Engineer: The site on this target, a DUF5675 domain-containing protein from Gammaproteobacteria, mixes hydrophobic side chains with charged ones, mostly acidic. How does a nanobody cover the first kind while accommodating the second?

The target sequence is: MLTLYRKYFPDRTESELTMPDGTKICFLERPDLNNIPFKSCIPEGVYIVDRDYTGQHQFYRLRDVEGRTDIEIHLANYVHQLAGCLAPCMKIVDGVGINSEAAMDILLEWFGDSSWILEITHELD

The starting nanobody (VHH) is: QVQLVQSGGGLVQAGGSLRLSCAASVRLSSLVVIGWYRQAPGKQRELVADIRLSDRLFYADSGKGRFTISRDNAKNTVYLQMNRLKPEDTAVYYCHAITQEDGPSEAWGQGTQVTVSS

Analyst: All structures and outcomes here come from computation, not measurement. Numbering runs sequentially along each chain and follows no antibody scheme.

At the start, the binder's CDR1 puts Val32 against target Met1 and Ile117, and Val33 against target Val46. In CDR2, Arg52 also rests on Val46, and both it and Arg56 form salt bridges with target Glu119. Framework Arg45 pairs with target Glu66. In CDR3, Ile98 covers the target's strand residues Val46, Ile48 and Ile117, Gln100 meets Ile117, and Pro104 lies across target Ile48, Ser115, Trp116 and Ile117. Binder Glu106 sits near target Asp64, another negative charge.

Engineer: What does Arg52Asn + Gln100Val do to the binder?

Analyst: It is predicted to weaken binding greatly. No reliable placement emerges, so the new contacts are unknown. Neutral asparagine cannot reproduce the salt bridge to target Glu119, a plausible cause, but its effect cannot be separated from that of the valine.

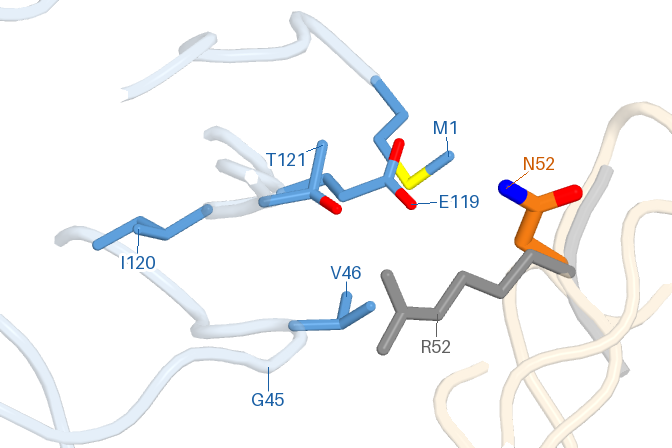
Arg52Asn is overlaid on the earlier pose near target Val46 and Glu119, with the old side chain gray, the new one orange and target residues blue. In every panel, a dashed line is a polar contact in that particular model; the discussion ignores those that don't recur across predictions.

Engineer: How about Val33Leu in CDR1?

Analyst: That scores below the starting sequence, which remains the working design. Leucine still contacts target Val46, but binder Ile98 loses its packing against target Ile48 and Ile117. The extra bulk may disturb how the neighboring CDR3 sits.

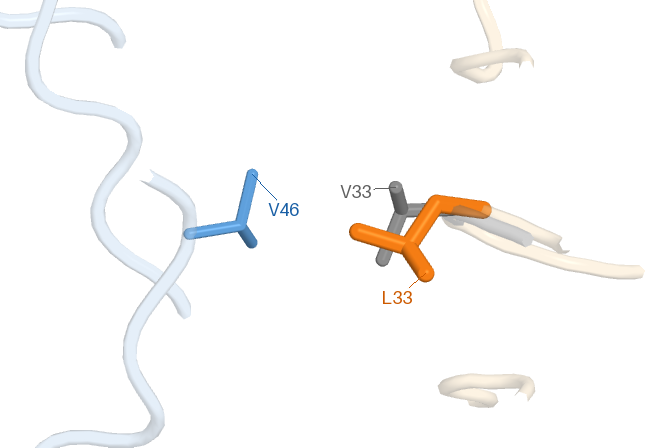
Val33Leu is shown beside target Val46.

Engineer: And Val32Ile, next door?

Analyst: It is predicted to be neutral and is not kept. Isoleucine meets target Met1 and Ile117 just as valine does, so the added carbon seems tolerated. A new contact between framework Gln44 and target Gly67 brings no evident advantage.

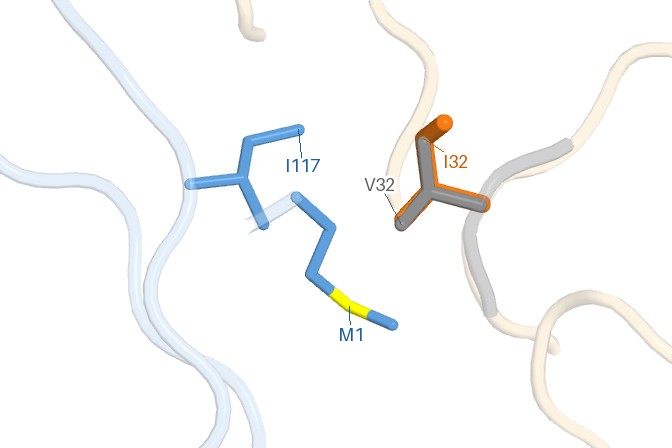
Val32Ile is shown with target Met1 and Ile117.

Engineer: What happens with Arg52Gly + Glu106His?

Analyst: The pair is predicted to be strongly deleterious, and the complex is too uncertain to read. Histidine removes a negative charge near target Asp64, but glycine deletes the whole side chain that meets target Val46 and Glu119. That loss may outweigh any relief, leaving histidine's own effect unknown.

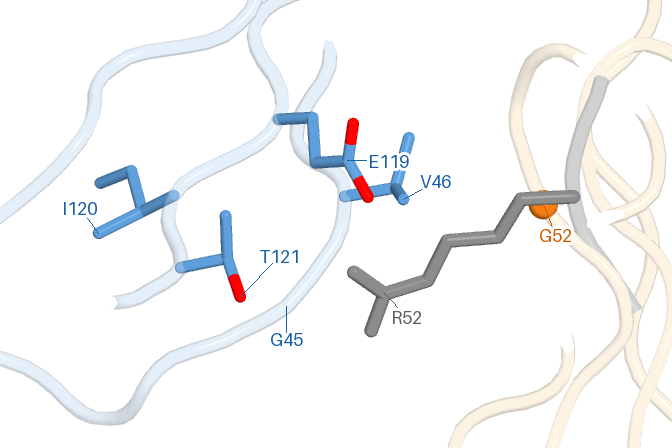
Arg52Gly is superimposed on the earlier pose by target Val46 and Glu119.

Engineer: How does Val33Phe + Ile98Asp fare?

Analyst: It scores far below the working design, with no dependable binding geometry. Both original residues lie on target Val46. Phenylalanine could crowd that spot, while aspartate would bring a charge onto hydrophobic surface, where shedding its water is costly. Either or both could be responsible.

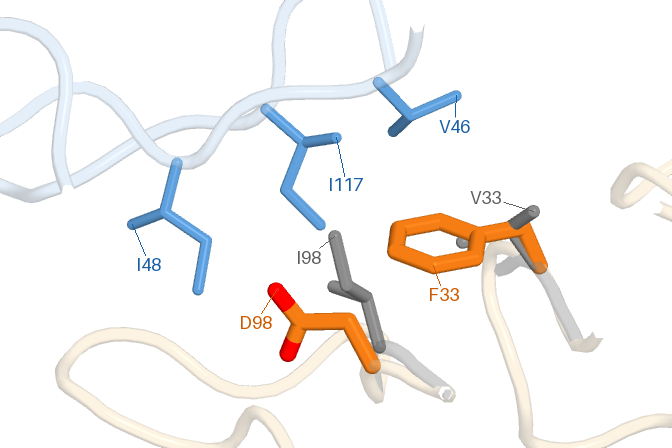
Val33Phe + Ile98Asp is laid onto the earlier pose with target Val46, Ile48 and Ile117.

Engineer: What about Gln100Leu + Glu106Thr, both in CDR3?

Analyst: This is predicted to improve binding, and it becomes the working design. Leucine keeps the contact with target Ile117 using a wholly nonpolar side chain. Threonine only grazes target Ile48 and Asp64, but it removes the like-charge pairing. Both changes make chemical sense, though neither can be credited alone. The gain comes even though binder Ile98 loses contact with target Ile117, and binder Pro104 with target Trp116.

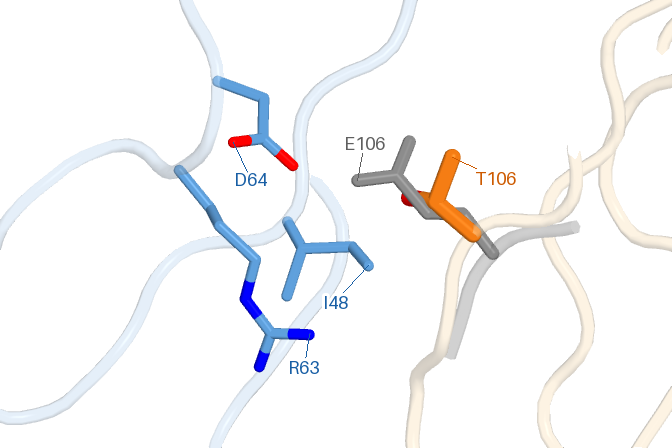
Glu106Thr is shown near target Ile48, Arg63 and Asp64.

Engineer: On that background, what does Arg52Tyr + Pro104Val do?

Analyst: It is predicted to impair binding severely. The nanobody docks differently, with tyrosine touching target Val46 but offering no salt bridge to Glu119. Valine contacts target Ser115, Trp116 and Ile117, yet lacks proline's packing on Ile48 and its backbone hydrogen bond to target Arg63. The remaining packing apparently cannot offset these losses.

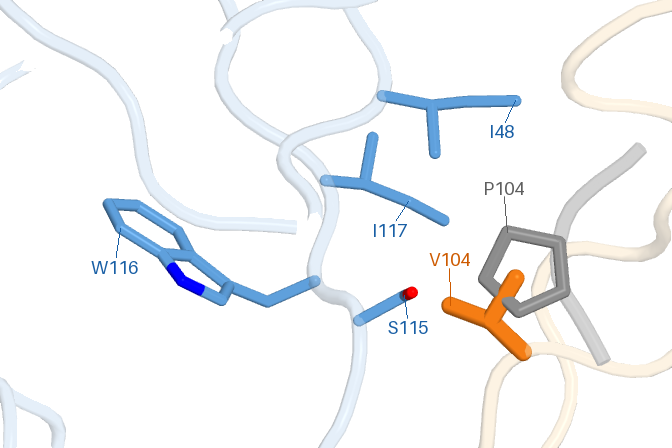
Pro104Val is shown with target Ile48, Ser115, Trp116 and Ile117.

Engineer: And Arg52His + Arg56Asn?

Analyst: Binding is predicted to weaken sharply, and no trustworthy arrangement results. Both arginines pair with target Glu119, whereas asparagine is neutral and histidine mostly so. Leaving that carboxylate without either partner is a likely explanation.

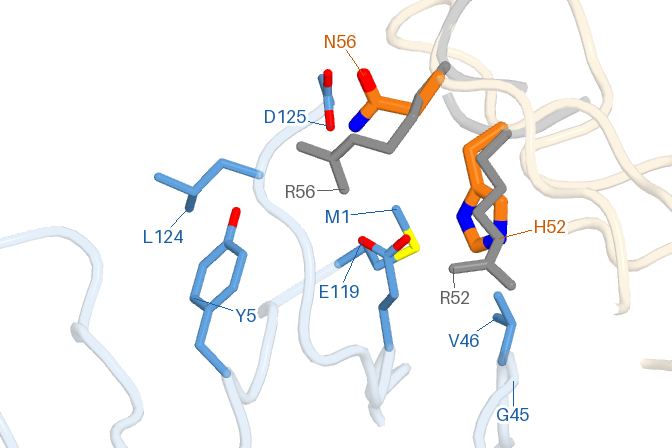
Arg52His + Arg56Asn is overlaid on the earlier pose near target Val46 and Glu119.

Engineer: What comes of Phe58Pro in CDR2?

Analyst: It is predicted to be highly deleterious. Phenylalanine only brushes target Glu44, and proline has no consistent contact, yet the binder shifts. Its Arg52 moves from target Val46 to Met1, Arg56 loses its salt bridge, and Pro104 leaves target Ile117. Binder Asp50 also approaches the like charge of Glu119, and a new hydrogen bond from binder Tyr37 to the Val46 backbone does not compensate. Proline restricts the backbone and lacks an amide hydrogen, so it may distort the support for CDR2.

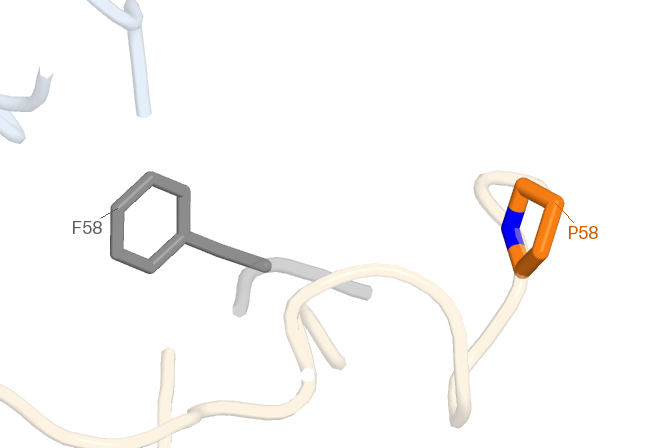
Phe58Pro is shown with the old binder laid onto the new pose and no target residue near enough to draw.

Engineer: How does Arg52Asp + Leu53Val compare?

Analyst: It scores far below the working design and cannot be placed with confidence. Aspartate would put a negative charge where arginine pairs with target Glu119. Binder Leu53 only skims target Met1, so the charge reversal is the likelier cause, although it is not isolated.

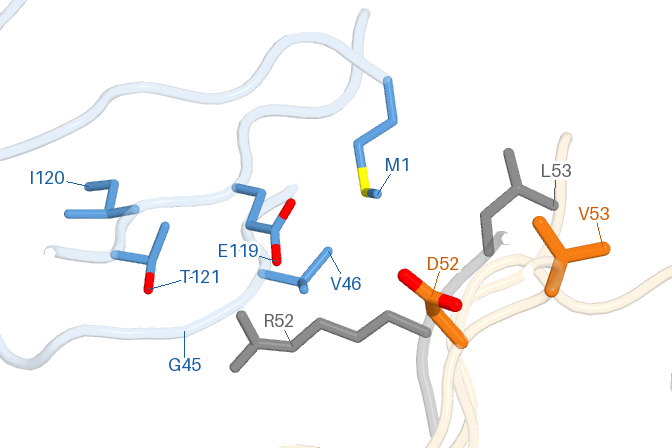
Arg52Asp + Leu53Val is superimposed on the earlier pose with target Met1, Val46 and Glu119.

Engineer: What about Val32Leu + Thr106Val?

Analyst: Together they are predicted to impair binding. In the working design, Val32 rests on target Met1, while leucine meets Ile117 instead. Valine at 106 keeps threonine's faint contacts with target Ile48 and Asp64 but has no hydroxyl. These small differences do not settle which substitution is responsible.

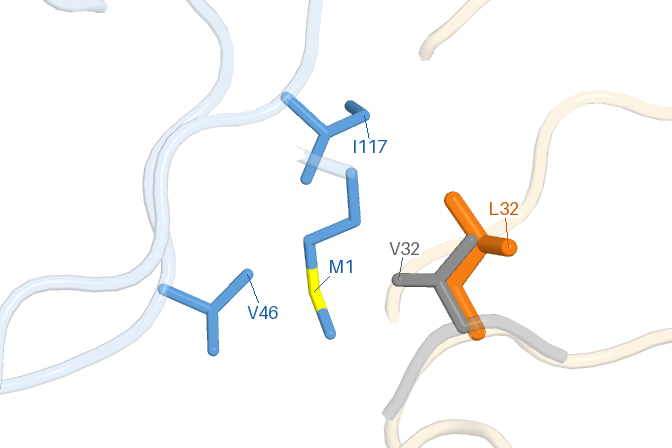
Val32Leu is shown among target Met1, Val46 and Ile117.

Engineer: And Arg56Thr by itself?

Analyst: Predicted binding is essentially unchanged, and the working design keeps arginine. Threonine gives up the salt bridge to target Glu119 and makes no lasting contact of its own. That bridge appears dispensable, perhaps because binder Arg52 already pairs with the same carboxylate.

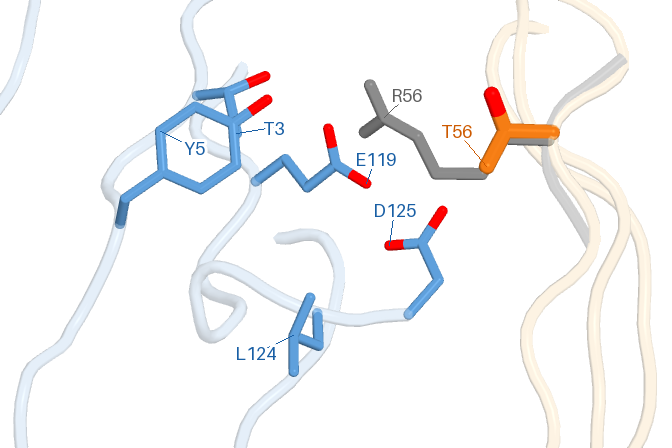
Arg56Thr is shown with target Thr3, Tyr5 and Glu119.

Engineer: What does Val33Ile do?

Analyst: It is predicted to weaken binding. Isoleucine still lies against target Val46, so the contacts do not explain the drop. Since leucine also falls short here, the space may suit nothing larger than valine.

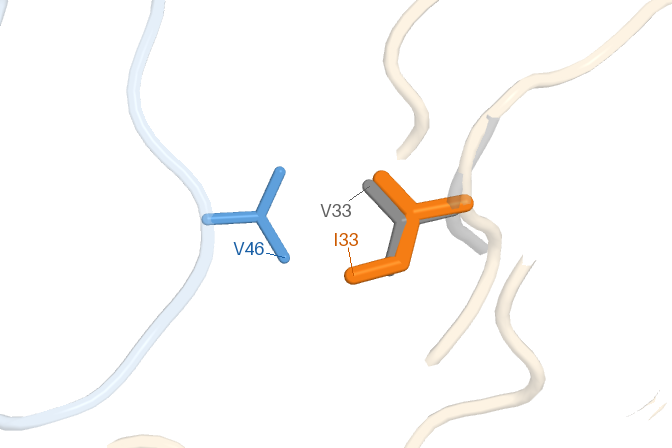
Val33Ile is shown next to target Val46.

Engineer: How about Arg52Thr + Arg56Lys?

Analyst: That design is predicted to impair binding greatly, and its orientation is unresolved. Lysine preserves the positive charge at 56, but threonine has neither the reach nor the charge of Arg52 for target Glu119. A nearby cation apparently cannot stand in for it.

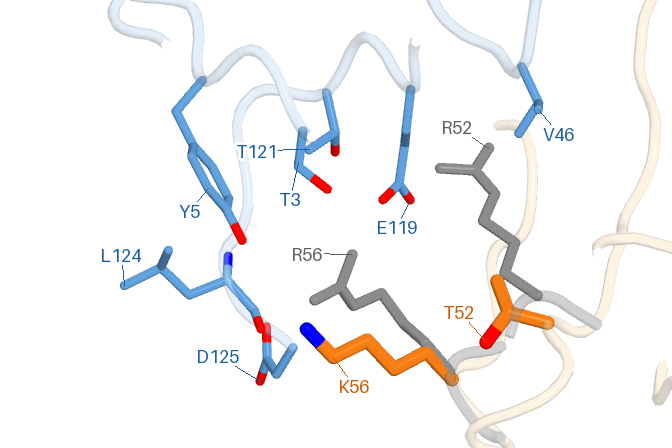
Arg52Thr + Arg56Lys is laid onto the earlier pose near target Val46 and Glu119.

Engineer: What follows from Ser105Ala + Thr106Asp?

Analyst: The combination is predicted to be deleterious. Alanine keeps serine's light touch on target Ile48 but loses that on Arg63. Aspartate packs against Ile48, and binder Ile98 regains target Ile117, but a negative charge is back beside target Asp64. Repulsion plausibly outweighs the added packing.

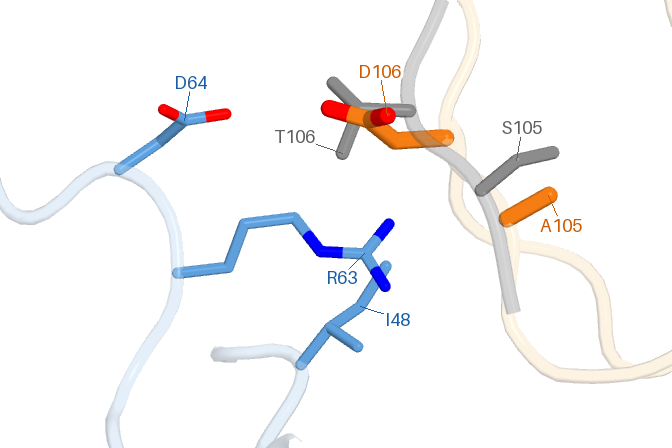
Ser105Ala + Thr106Asp is shown with target Ile48, Arg63 and Asp64.

Engineer: And Ser105Lys?

Analyst: It scores about level with the working design and is not carried forward. Lysine grazes target Ile48, loses serine's marginal contact with Arg63 and forms no salt bridge. A positive charge without a partner seems to add little, even at an acidic site.

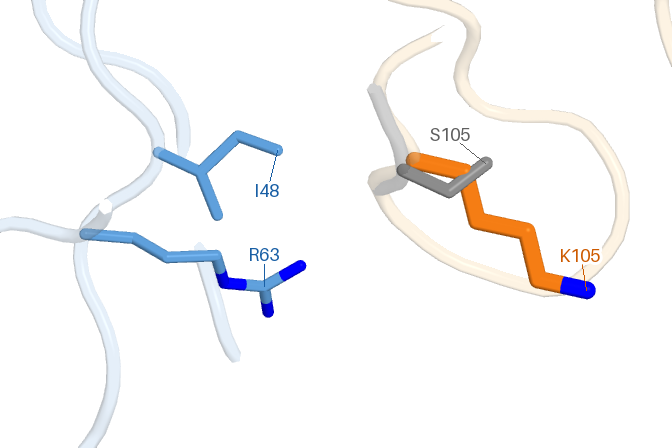
Ser105Lys is shown beside target Ile48 and Arg63.

Engineer: What does Thr106Tyr do?

Analyst: It is predicted to strengthen binding greatly and is kept. Where threonine hardly reaches the target, tyrosine packs against Ile48, Arg63 and Asp64 and hydrogen-bonds to the backbones of Ile48 and Arg63. Its ring probably fills the gap while delivering a hydroxyl to those backbone groups, with no charge to repel Asp64. Elsewhere, binder Leu53 settles onto target Met1, and binder Pro104 loses target Ile117.

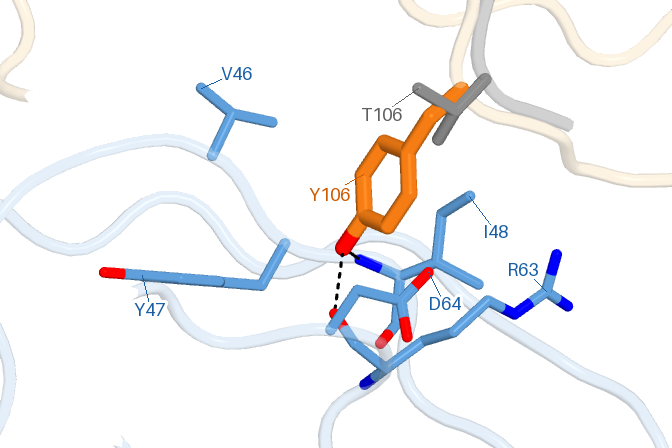
Thr106Tyr is shown with target Ile48, Arg63 and Asp64.

Engineer: Which design is best overall?

Analyst: The one carrying Gln100Leu + Glu106Tyr relative to the start. It scores far above the starting nanobody, and its interface is confidently predicted.

Its sequence is: QVQLVQSGGGLVQAGGSLRLSCAASVRLSSLVVIGWYRQAPGKQRELVADIRLSDRLFYADSGKGRFTISRDNAKNTVYLQMNRLKPEDTAVYYCHAITLEDGPSYAWGQGTQVTVSS

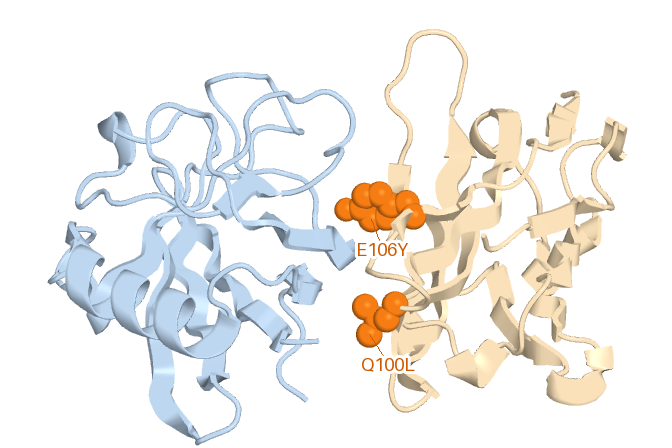
The whole final complex has the target in pale blue and the binder in pale orange, with the Gln100Leu + Glu106Tyr side chains as orange spheres.

Engineer: So what does this target want from a binder?

Analyst: The predictions favor a hydrophobic center with well-placed polar contacts around it. Binder Val33, Ile98, Leu100 and Pro104 cover target Val46, Ile48 and Ile117, although the benefit of Leu100 is never isolated. Tyrosine at 106 gives the clearest gain, combining an uncharged ring with hydrogen bonds to the target backbone.

They also favor arginine at 52, long enough to lie on target Val46 while pairing with Glu119. Every design replacing it scores far lower, though each carries a second substitution. Binder positions 56 and 105 appear more tolerant, and 32 accepts isoleucine. Framework Gln44 and Arg45 contact target Asn35 and Glu66, but their importance is untested.

In the binder, the predictions argue against side chains larger than valine at 33 and proline at 58. Less directly, from paired substitutions, they disfavor acidic residues at 52 and 106, which face target carboxylates, and at 98, which lies over the hydrophobic strands.